Designing a minibinder against a Holliday junction resolvase from Candidatus Hadarchaeia

Target sequence: MVVTKRCNYCGYEWRPRGDGRRCPSCHRVLGETKVRAWEDAGLRLKKRLASHGWDVKSVGGVGAIDVSARKEGKRLLIDVKSGESYHIRRSQLKNLLAYRNRTTDVGFACEMDGKFYLLTLKEIL

Starting binder sequence: QRQRRGRVTVFSSADDDAIAPERLDGTFLLERRPDEPNRWFLNVRFRDPDTGEERILPLVFIEDDGGSDEPFFQ

The predicted pose of the binder on its target:
């Protein structure tokens, strides 16, 4: 029997009262985040990066990479994490590491509460 | 359990926000839980620039069945 819940978006913990599926801190709906949210997040990310001077494109059919962004001779390959969880599997990480070189890095853009939080593998590892 | 400092780049997801990307200092807390040996929890703690409240970005790194002897983090 679960006594408390923890929001996977903001980390807030609370004791649910009734069927409350919305986090009382960040107001996101837990457990019903739609798969389509990550597709929309990719388009939102492209728009935001483009507005800040990046040359961006969607990357289809390339493993976990959703967006390719280029600026000043450098390229960032981005996996967009949105919705229910920010999970990274070892096989995904291994594939992402294979793309790194002198001009290319890899990152995760985690969407939370109307913002993207971009973390590069250089910062994580 | 390990802790270090790092930086997070923040963008607004809204179309009408012209604010430049902001770099935030954060605390990267890496931990394992005894009952979940195949998972590494990376909790990125930072202060929300709009509200001043502390937030956590909870990343989870998961071992696949592919069998690697090396941990994600050394």
């Amino acid at each position: 029997m679960v006594v408390t819940k923890r929001c996977n978006y903001c980390g807030y913990e609370w004791r649910p009262r009734g069927d409350g599926r919305r986090c009382p801190s960040c107001h996101r709906v837990l457990g019903e985040t739609k798969v389509r949210a990550w597709e929309d997040a990719g388009l939102r990310l492209k728009k935001r990066l483009a507005s800040h001077g990046w040359d961006v494109k969607s990357v289809g059919g390339v493993g976990a990479i959703d967006v390719s962004a280029r600026k000043e001779g450098k390229r960032l390959l981005i996996d967009v994490k949105s919705g229910e969880s920010y999970h990274i599997r070892r096989s995904q990480l291994k594939n992402l590491l294979a793309y790194r070189n002198r001009t290319t890095d890899v990152g995760f853009a985690c969407e939370m509460d109307g913002k993207f939080y971009l973390l590069t593998l250089k910062e994580i590892l | 359990q390990r802790q270090r400092r790092g930086r997070v780049t923040v963008f607004s997801s809204a179309d009408d926000d012209a604010i430049a990307p902001e770099r935030l200092d954060g605390t990267f807390l890496l931990e394992r839980r005894p009952d979940e040996p195949n998972r590494w929890f990376l909790n990125v703690r930072f202060r929300d620039p709009d509200t001043g409240e502390e937030r956590i970005l909870p990343l989870v790194f998961i071992e696949d069945d592919g069998g690697s002897d090396e941990p994600f983090f050394q």

All structures and outcomes here are computed predictions, with no binding measurements behind them.

1. F73H replaced the binder's Phe73, a loop residue resting against target Ile124 and Leu125. The design ranked worse, and the starting sequence remained the running best. Histidine kept only the Leu125 contact, and its smaller, polar ring probably suited these aliphatic neighbors less well.

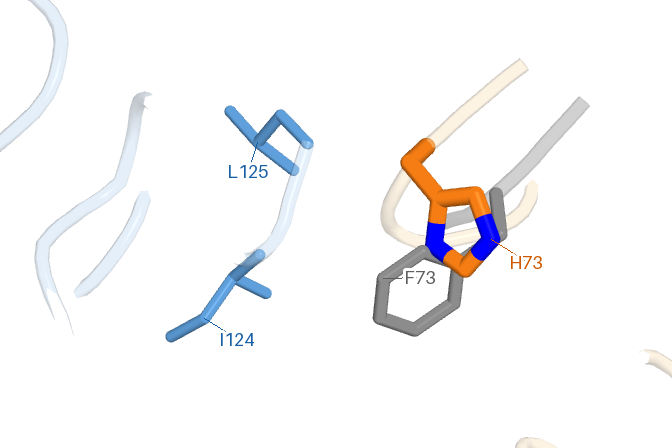
F73H beside target Ile124 and Leu125, with the old side chain gray, the new one orange and target residues blue. Throughout, dashed lines are the polar contacts of just the one model drawn; the text counts only contacts that most of the models share.

2. R7V, D15Y, D48E and L59W were made together. The binder's Arg7 had hydrogen-bonded through its backbone to target Glu123, Asp15 had paired with Lys47 and Arg48, Asp48 had paired with Lys115, and Leu59 had contacted Ile88 and Leu119. The combination ranked worse. Val7 and Glu48 preserved the old bonds, Glu48 added one to target Tyr117, and Trp59 reached Tyr86, Phe108, Cys110 and Leu119. Tyr15 gave up the salt bridges, a possible cost, though no replacement was isolated.

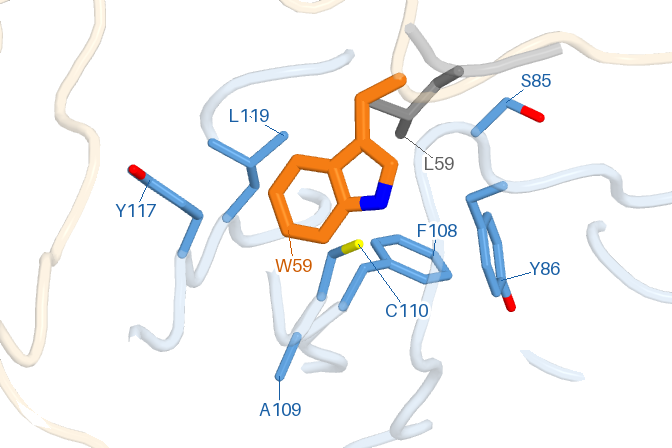
L59W among target Tyr86, Phe108, Cys110 and Leu119.

3. R55M removed a salt bridge between Arg55, on the binder's fourth strand, and target Asp113. This design ranked about the same and was not kept. Methionine lay against target Met112 instead, suggesting that nonpolar contact could stand in for the charge pair.

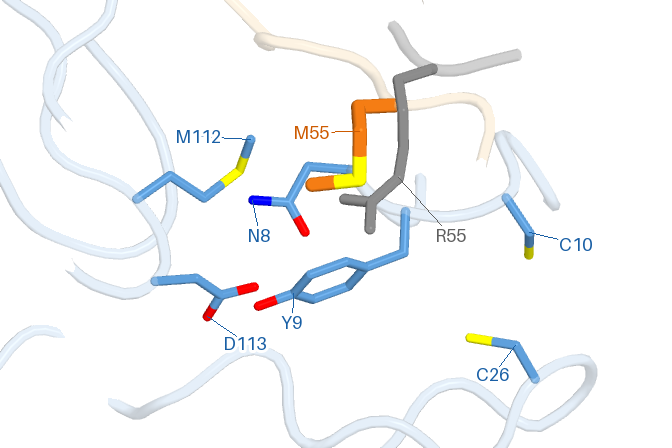
R55M near target Met112 and Asp113.

4. R55E, I62P, E63M and F73W altered the binder's Arg55 and Glu63, which paired with target Asp113 and Arg90; Ile62, whose backbone bonded to Ile88 and Arg90; and Phe73, next to Ile124 and Leu125. The result ranked far worse. No reliable bound arrangement emerged, so the new contacts were unknown. Proline lacks the amide hydrogen used in strand pairing, and Glu55 might repel target Asp113, but neither explanation was tested alone.

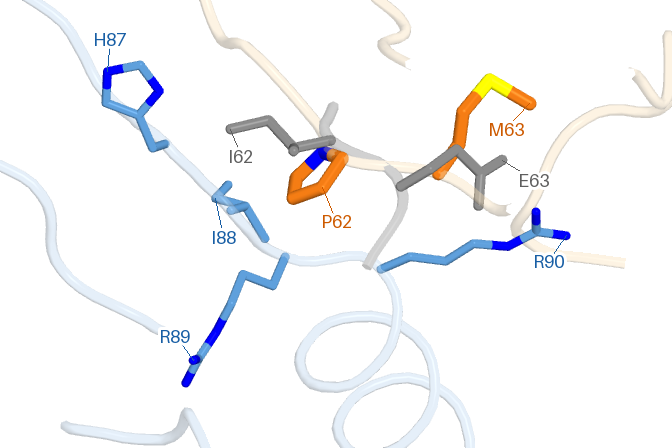
I62P and E63M with target His87, Ile88, Arg89 and Arg90.

5. P58R changed a proline on the binder's fourth strand that leaned on target Tyr86. The ranking was essentially unchanged, and proline stayed. Arg58 formed backbone hydrogen bonds with target Glu84 and Tyr86, perhaps offset by losses elsewhere, including the salt bridge from binder Asp15 to target Arg48.

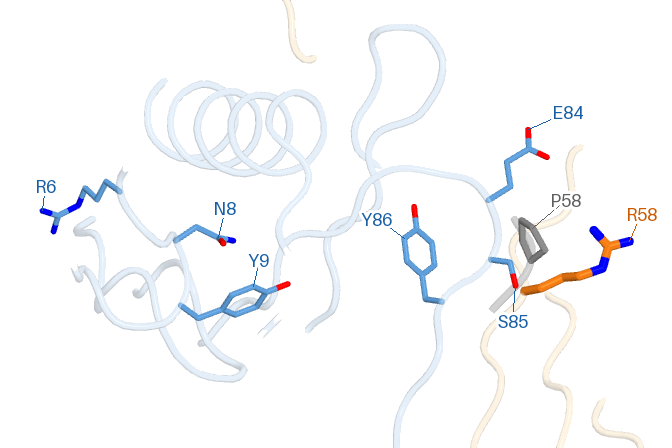
P58R beside target Glu84, Ser85 and Tyr86.

6. G6Y put an aromatic ring on the binder's first strand, where glycine had only grazed target Glu123. It ranked worse. Tyrosine merely brushed target Ile124, while the binder moved and its Arg4 and Arg7 lost hydrogen bonds to Glu123. The added bulk seems to have disturbed the strand without finding a useful partner.

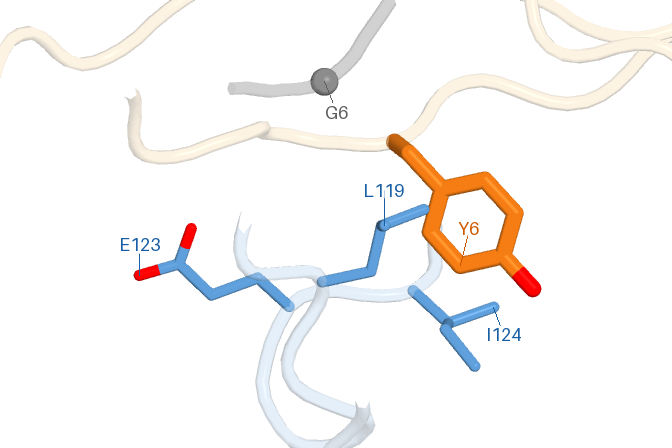
G6Y near target Leu119, Glu123 and Ile124.

7. F46Y added a hydroxyl to Phe46, which sat on the binder's third strand against target Met112 and Tyr117. The running best held, as this variant ranked worse. Tyr46 hydrogen-bonded to Tyr117 but left Met112, and the binder settled differently, with Leu57 losing target Tyr86 and Cys110. The new bond apparently did not repay the disturbance to nonpolar packing.

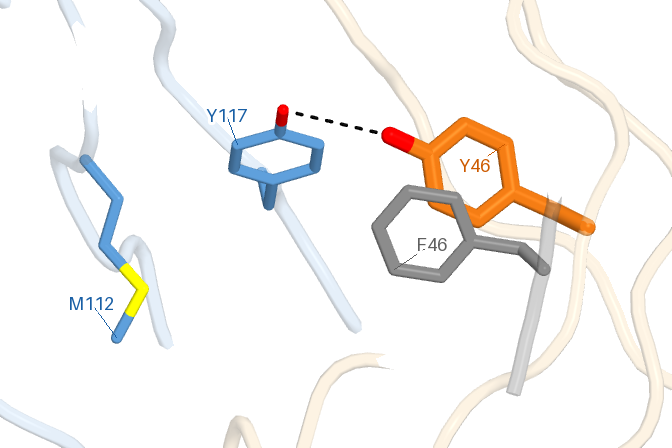
F46Y with target Met112 and Tyr117.

8. A20E placed a negative charge in a binder loop where alanine had made only slight contact with target His52. The design ranked better and became the running best. Glu20 formed a salt bridge with target Lys71, and binder Asp65 gained another with target Lys94. The longer, acidic side chain probably helped by reaching a positive charge that alanine could not use.

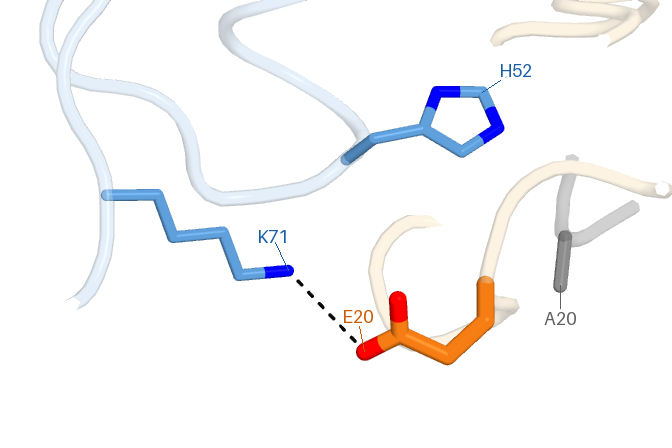
A20E near target His52 and Lys71.

9. A14K, I19L, L59V and I62D came next. In the binder, Ala14 had brushed target Arg48, the Ile19 backbone had bonded to His52, Leu59 had contacted Tyr86, Ile88 and Leu119, and Ile62 had lain against His87 and Arg89. Together they ranked far worse. Lys14 found little to touch, and Leu19 and Asp62 kept their backbone bonds. However, Asp62 lost target His87 and the shorter Val59 hardly reached its partners, so thinner packing along the fourth strand was a plausible cause.

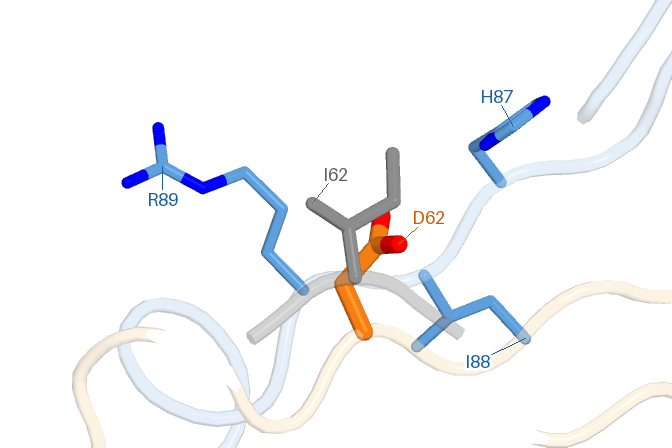
I62D beside target His87, Ile88 and Arg89.

10. R4K, V10T, A14Q and V44A were combined. Binder Arg4 had bonded to the backbone of target Glu123 and Ile124, Val10 had contacted Lys115 and Tyr117, Ala14 had skimmed Arg48, and Val44 had touched Leu119. This set ranked far worse. The binder repositioned, with Lys4 moving to target Leu125, Thr10 and Gln14 bonding to Phe116 and Arg48, and Ala44 making no lasting contact. Giving up nonpolar valines may have loosened the fit, although the blame could not be divided.

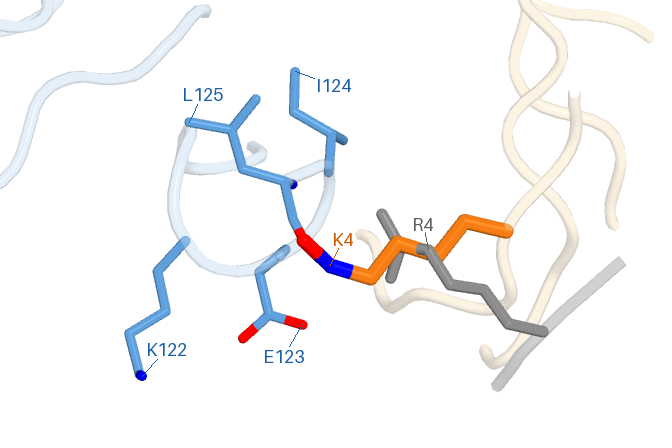
R4K near target Glu123, Ile124 and Leu125.

11. F46L, R55Y, P58F and E70Y replaced the binder's Phe46, against target Met112 and Tyr117; Arg55, against Met112 and Asp113; Pro58, against Ser85 and Tyr86; and Glu70, whose backbone bonded to Arg90. The variant ranked far worse. Tyr70 lay along target Arg90 and Lys94, but Leu46 retained only Tyr117, and the rings at 55 and 58 made scant contact. Binder Asp48 and Asp50 also lost their salt bridges to target Lys115. These accumulated losses probably outweighed the gain.

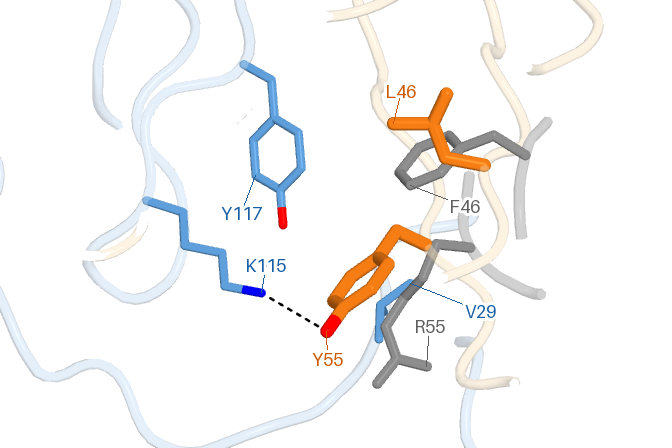
R55Y and F46L with target Lys115 and Tyr117, the old binder overlaid on the new pose.

12. F61Y added a hydroxyl to the binder's Phe61, which nestled against target Ile88, Leu93 and Ile124. The replacement ranked worse. Tyr61 contacted target Ser85 and His87 instead and made backbone bonds to Tyr86 and Ile88, the partners of binder Val60 in the starting design. The aliphatic patch likely disfavored the hydroxyl, causing the strand to slip by one residue.

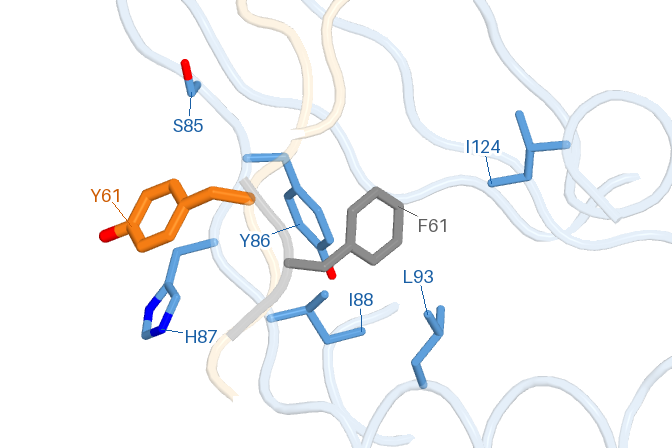
F61Y with target Ser85, His87, Ile88, Leu93 and Ile124.

13. S12F, F28L, I62V and E70D were tried as a group. The backbones of binder Ser12 and Glu70 had bonded to target Arg48 and Arg90, Phe28 had contacted Leu119, Glu123 and Ile124, and Ile62 had run alongside His87 through Arg90. The group ranked far worse. Val62 preserved its contacts, but Phe12 traded its bond for contact with target Lys115, Leu28 kept only Ile124, and Asp70 disengaged. The cost may therefore have arisen outside position 62.

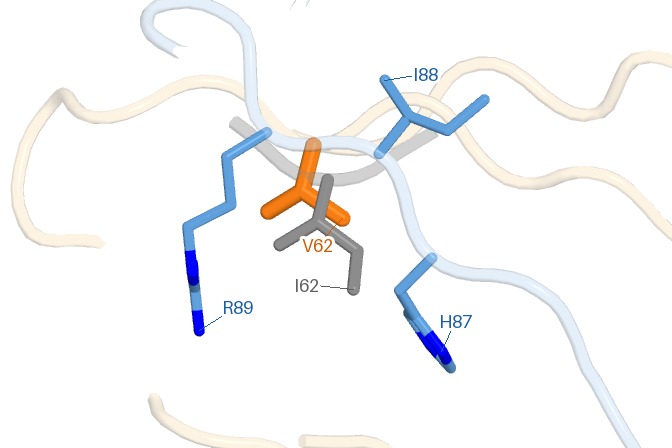
I62V beside target His87, Ile88 and Arg89.

14. G6R, S12V, E20M and D65E changed the binder's Gly6, lightly touching target Glu123; Ser12, bonded to Arg48; Glu20, paired with Lys71; and Asp65, contacting Arg90 and paired with Lys94. The design ranked far worse. Val12, Met20 and Glu65 held no stable contacts, and Arg6 only grazed target Ile124 and Leu125. Losing the salt bridges probably contributed, and, as with G6Y, binder Arg4 and Arg7 lost their bonds to target Glu123.

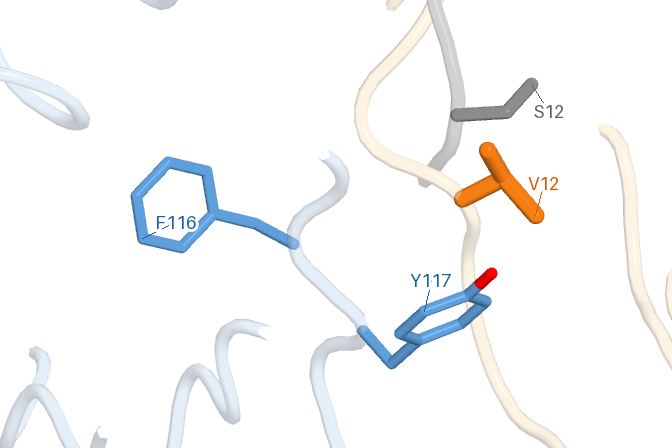
S12V near target Phe116 and Tyr117, the old binder overlaid on the new pose.

15. S13Y, D48E, I56T and F72I were introduced together. Binder Ser13 and Ile56 had only skimmed target Arg48 and Met112, respectively, while Asp48 had paired with Lys115 and Phe72 had rested on Arg90 and Leu93. This design ranked better, and all four replacements entered the running best. Tyr13 settled among target Arg48, Leu49, His52 and Leu118, hydrogen-bonded to Trp54, and paired its backbone with Phe116. Glu48 added a bond to target Tyr117, while Thr56 and Ile72 changed little. Tyrosine's blend of ring packing and hydrogen bonding offered a plausible explanation, but it was never tested separately.

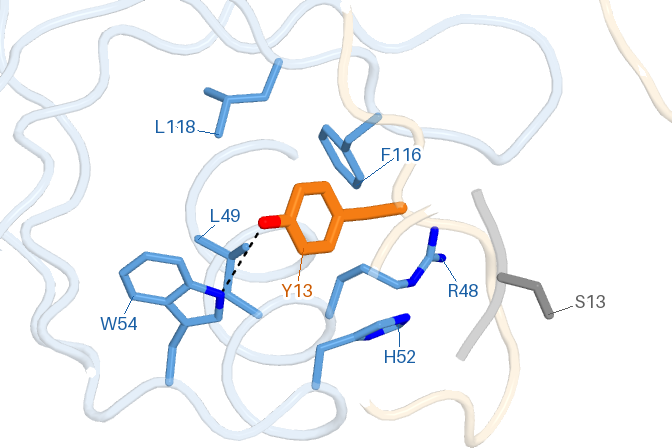
S13Y among target Arg48, Leu49, His52, Trp54, Phe116 and Leu118, the old binder overlaid on the new pose.

16. F11R, E48Y, T56Q and S68W followed. The binder's Phe11 had paired its backbone with target Leu118, Glu48 had bonded to Lys115 and Tyr117, and Thr56 and Ser68 had brushed Met112 and Arg90, respectively. The design ranked about level and was set aside. Arg11 added a salt bridge to target Glu123, Trp68 covered Arg90 and Leu93, and Gln56 stayed marginal. Tyr48 exchanged its salt bridge for a hydrogen bond, and binder Tyr13 lost its bond to target Trp54, so gains and losses may have canceled.

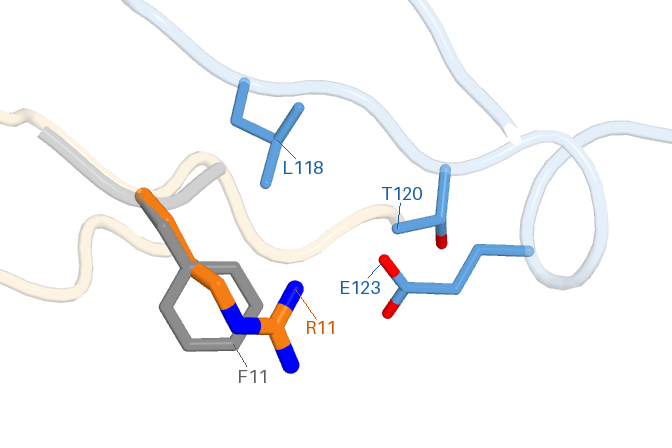
F11R near target Leu118, Thr120 and Glu123.

17. R55L replaced the binder arginine that contacted target Met112 and paired with Asp113. It ranked about the same, so arginine was retained. Leucine lay against target Met112 and Tyr117, suggesting, as methionine had, that nonpolar contact could compensate for this salt bridge.

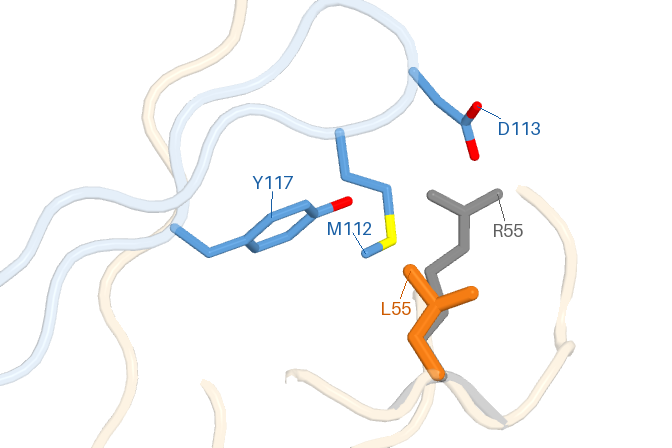
R55L with target Met112, Asp113 and Tyr117.

The overall best came from trial 15. It carried A20E, S13Y, D48E, I56T and F72I, ranked better than the start, and had a confidently predicted interface.

Final binder sequence: QRQRRGRVTVFSYADDDAIEPERLDGTFLLERRPDEPNRWFLNVRFREPDTGEERTLPLVFIEDDGGSDEPIFQ

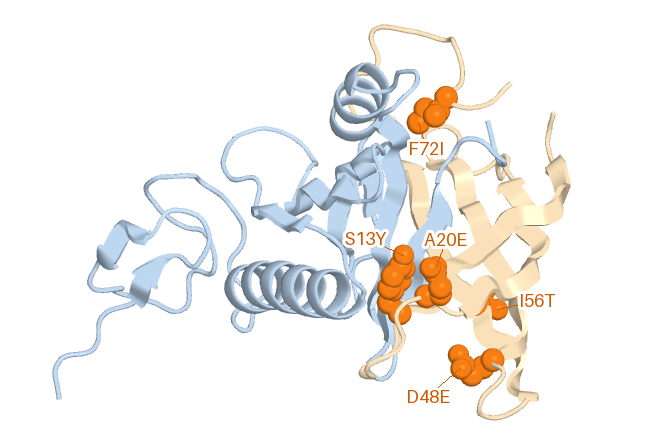
The final complex, with the target pale blue, the binder pale orange and side chains that differ from the start as orange spheres.

The predictions favor a binder that pairs strands with two stretches of this target: binder Val60 and Ile62 with target Tyr86, Ile88 and Arg90, and binder Phe11 and Tyr13 with target Leu118 and Phe116. Between them, they favor nonpolar side chains at binder positions 46, 57, 59 and 61, covering target Tyr86, Ile88, Leu93, Phe108, Cys110, Met112 and Tyr117. Phenylalanine was preferred to tyrosine at 46 and 61, and to histidine at 73. Tyrosine appears to suit position 13, where it can both pack and bond to target Trp54, though that evidence came from a combined trial.

Around the edges, the models favor acidic binder residues facing basic target residues, with 48 and 50 near Lys115 and 63 near Arg90. Glutamate at 20 improved the ranking on its own, although its bridge to target Lys71 was absent from the final model. Position 55 accepted arginine, methionine or leucine. The predictions argue against bulk at binder position 6 and against hydroxyls on the rings at 46 and 61. Less certainly, because these replacements came in groups, they also discourage proline at 62 and shorter side chains at 28, 44 and 59.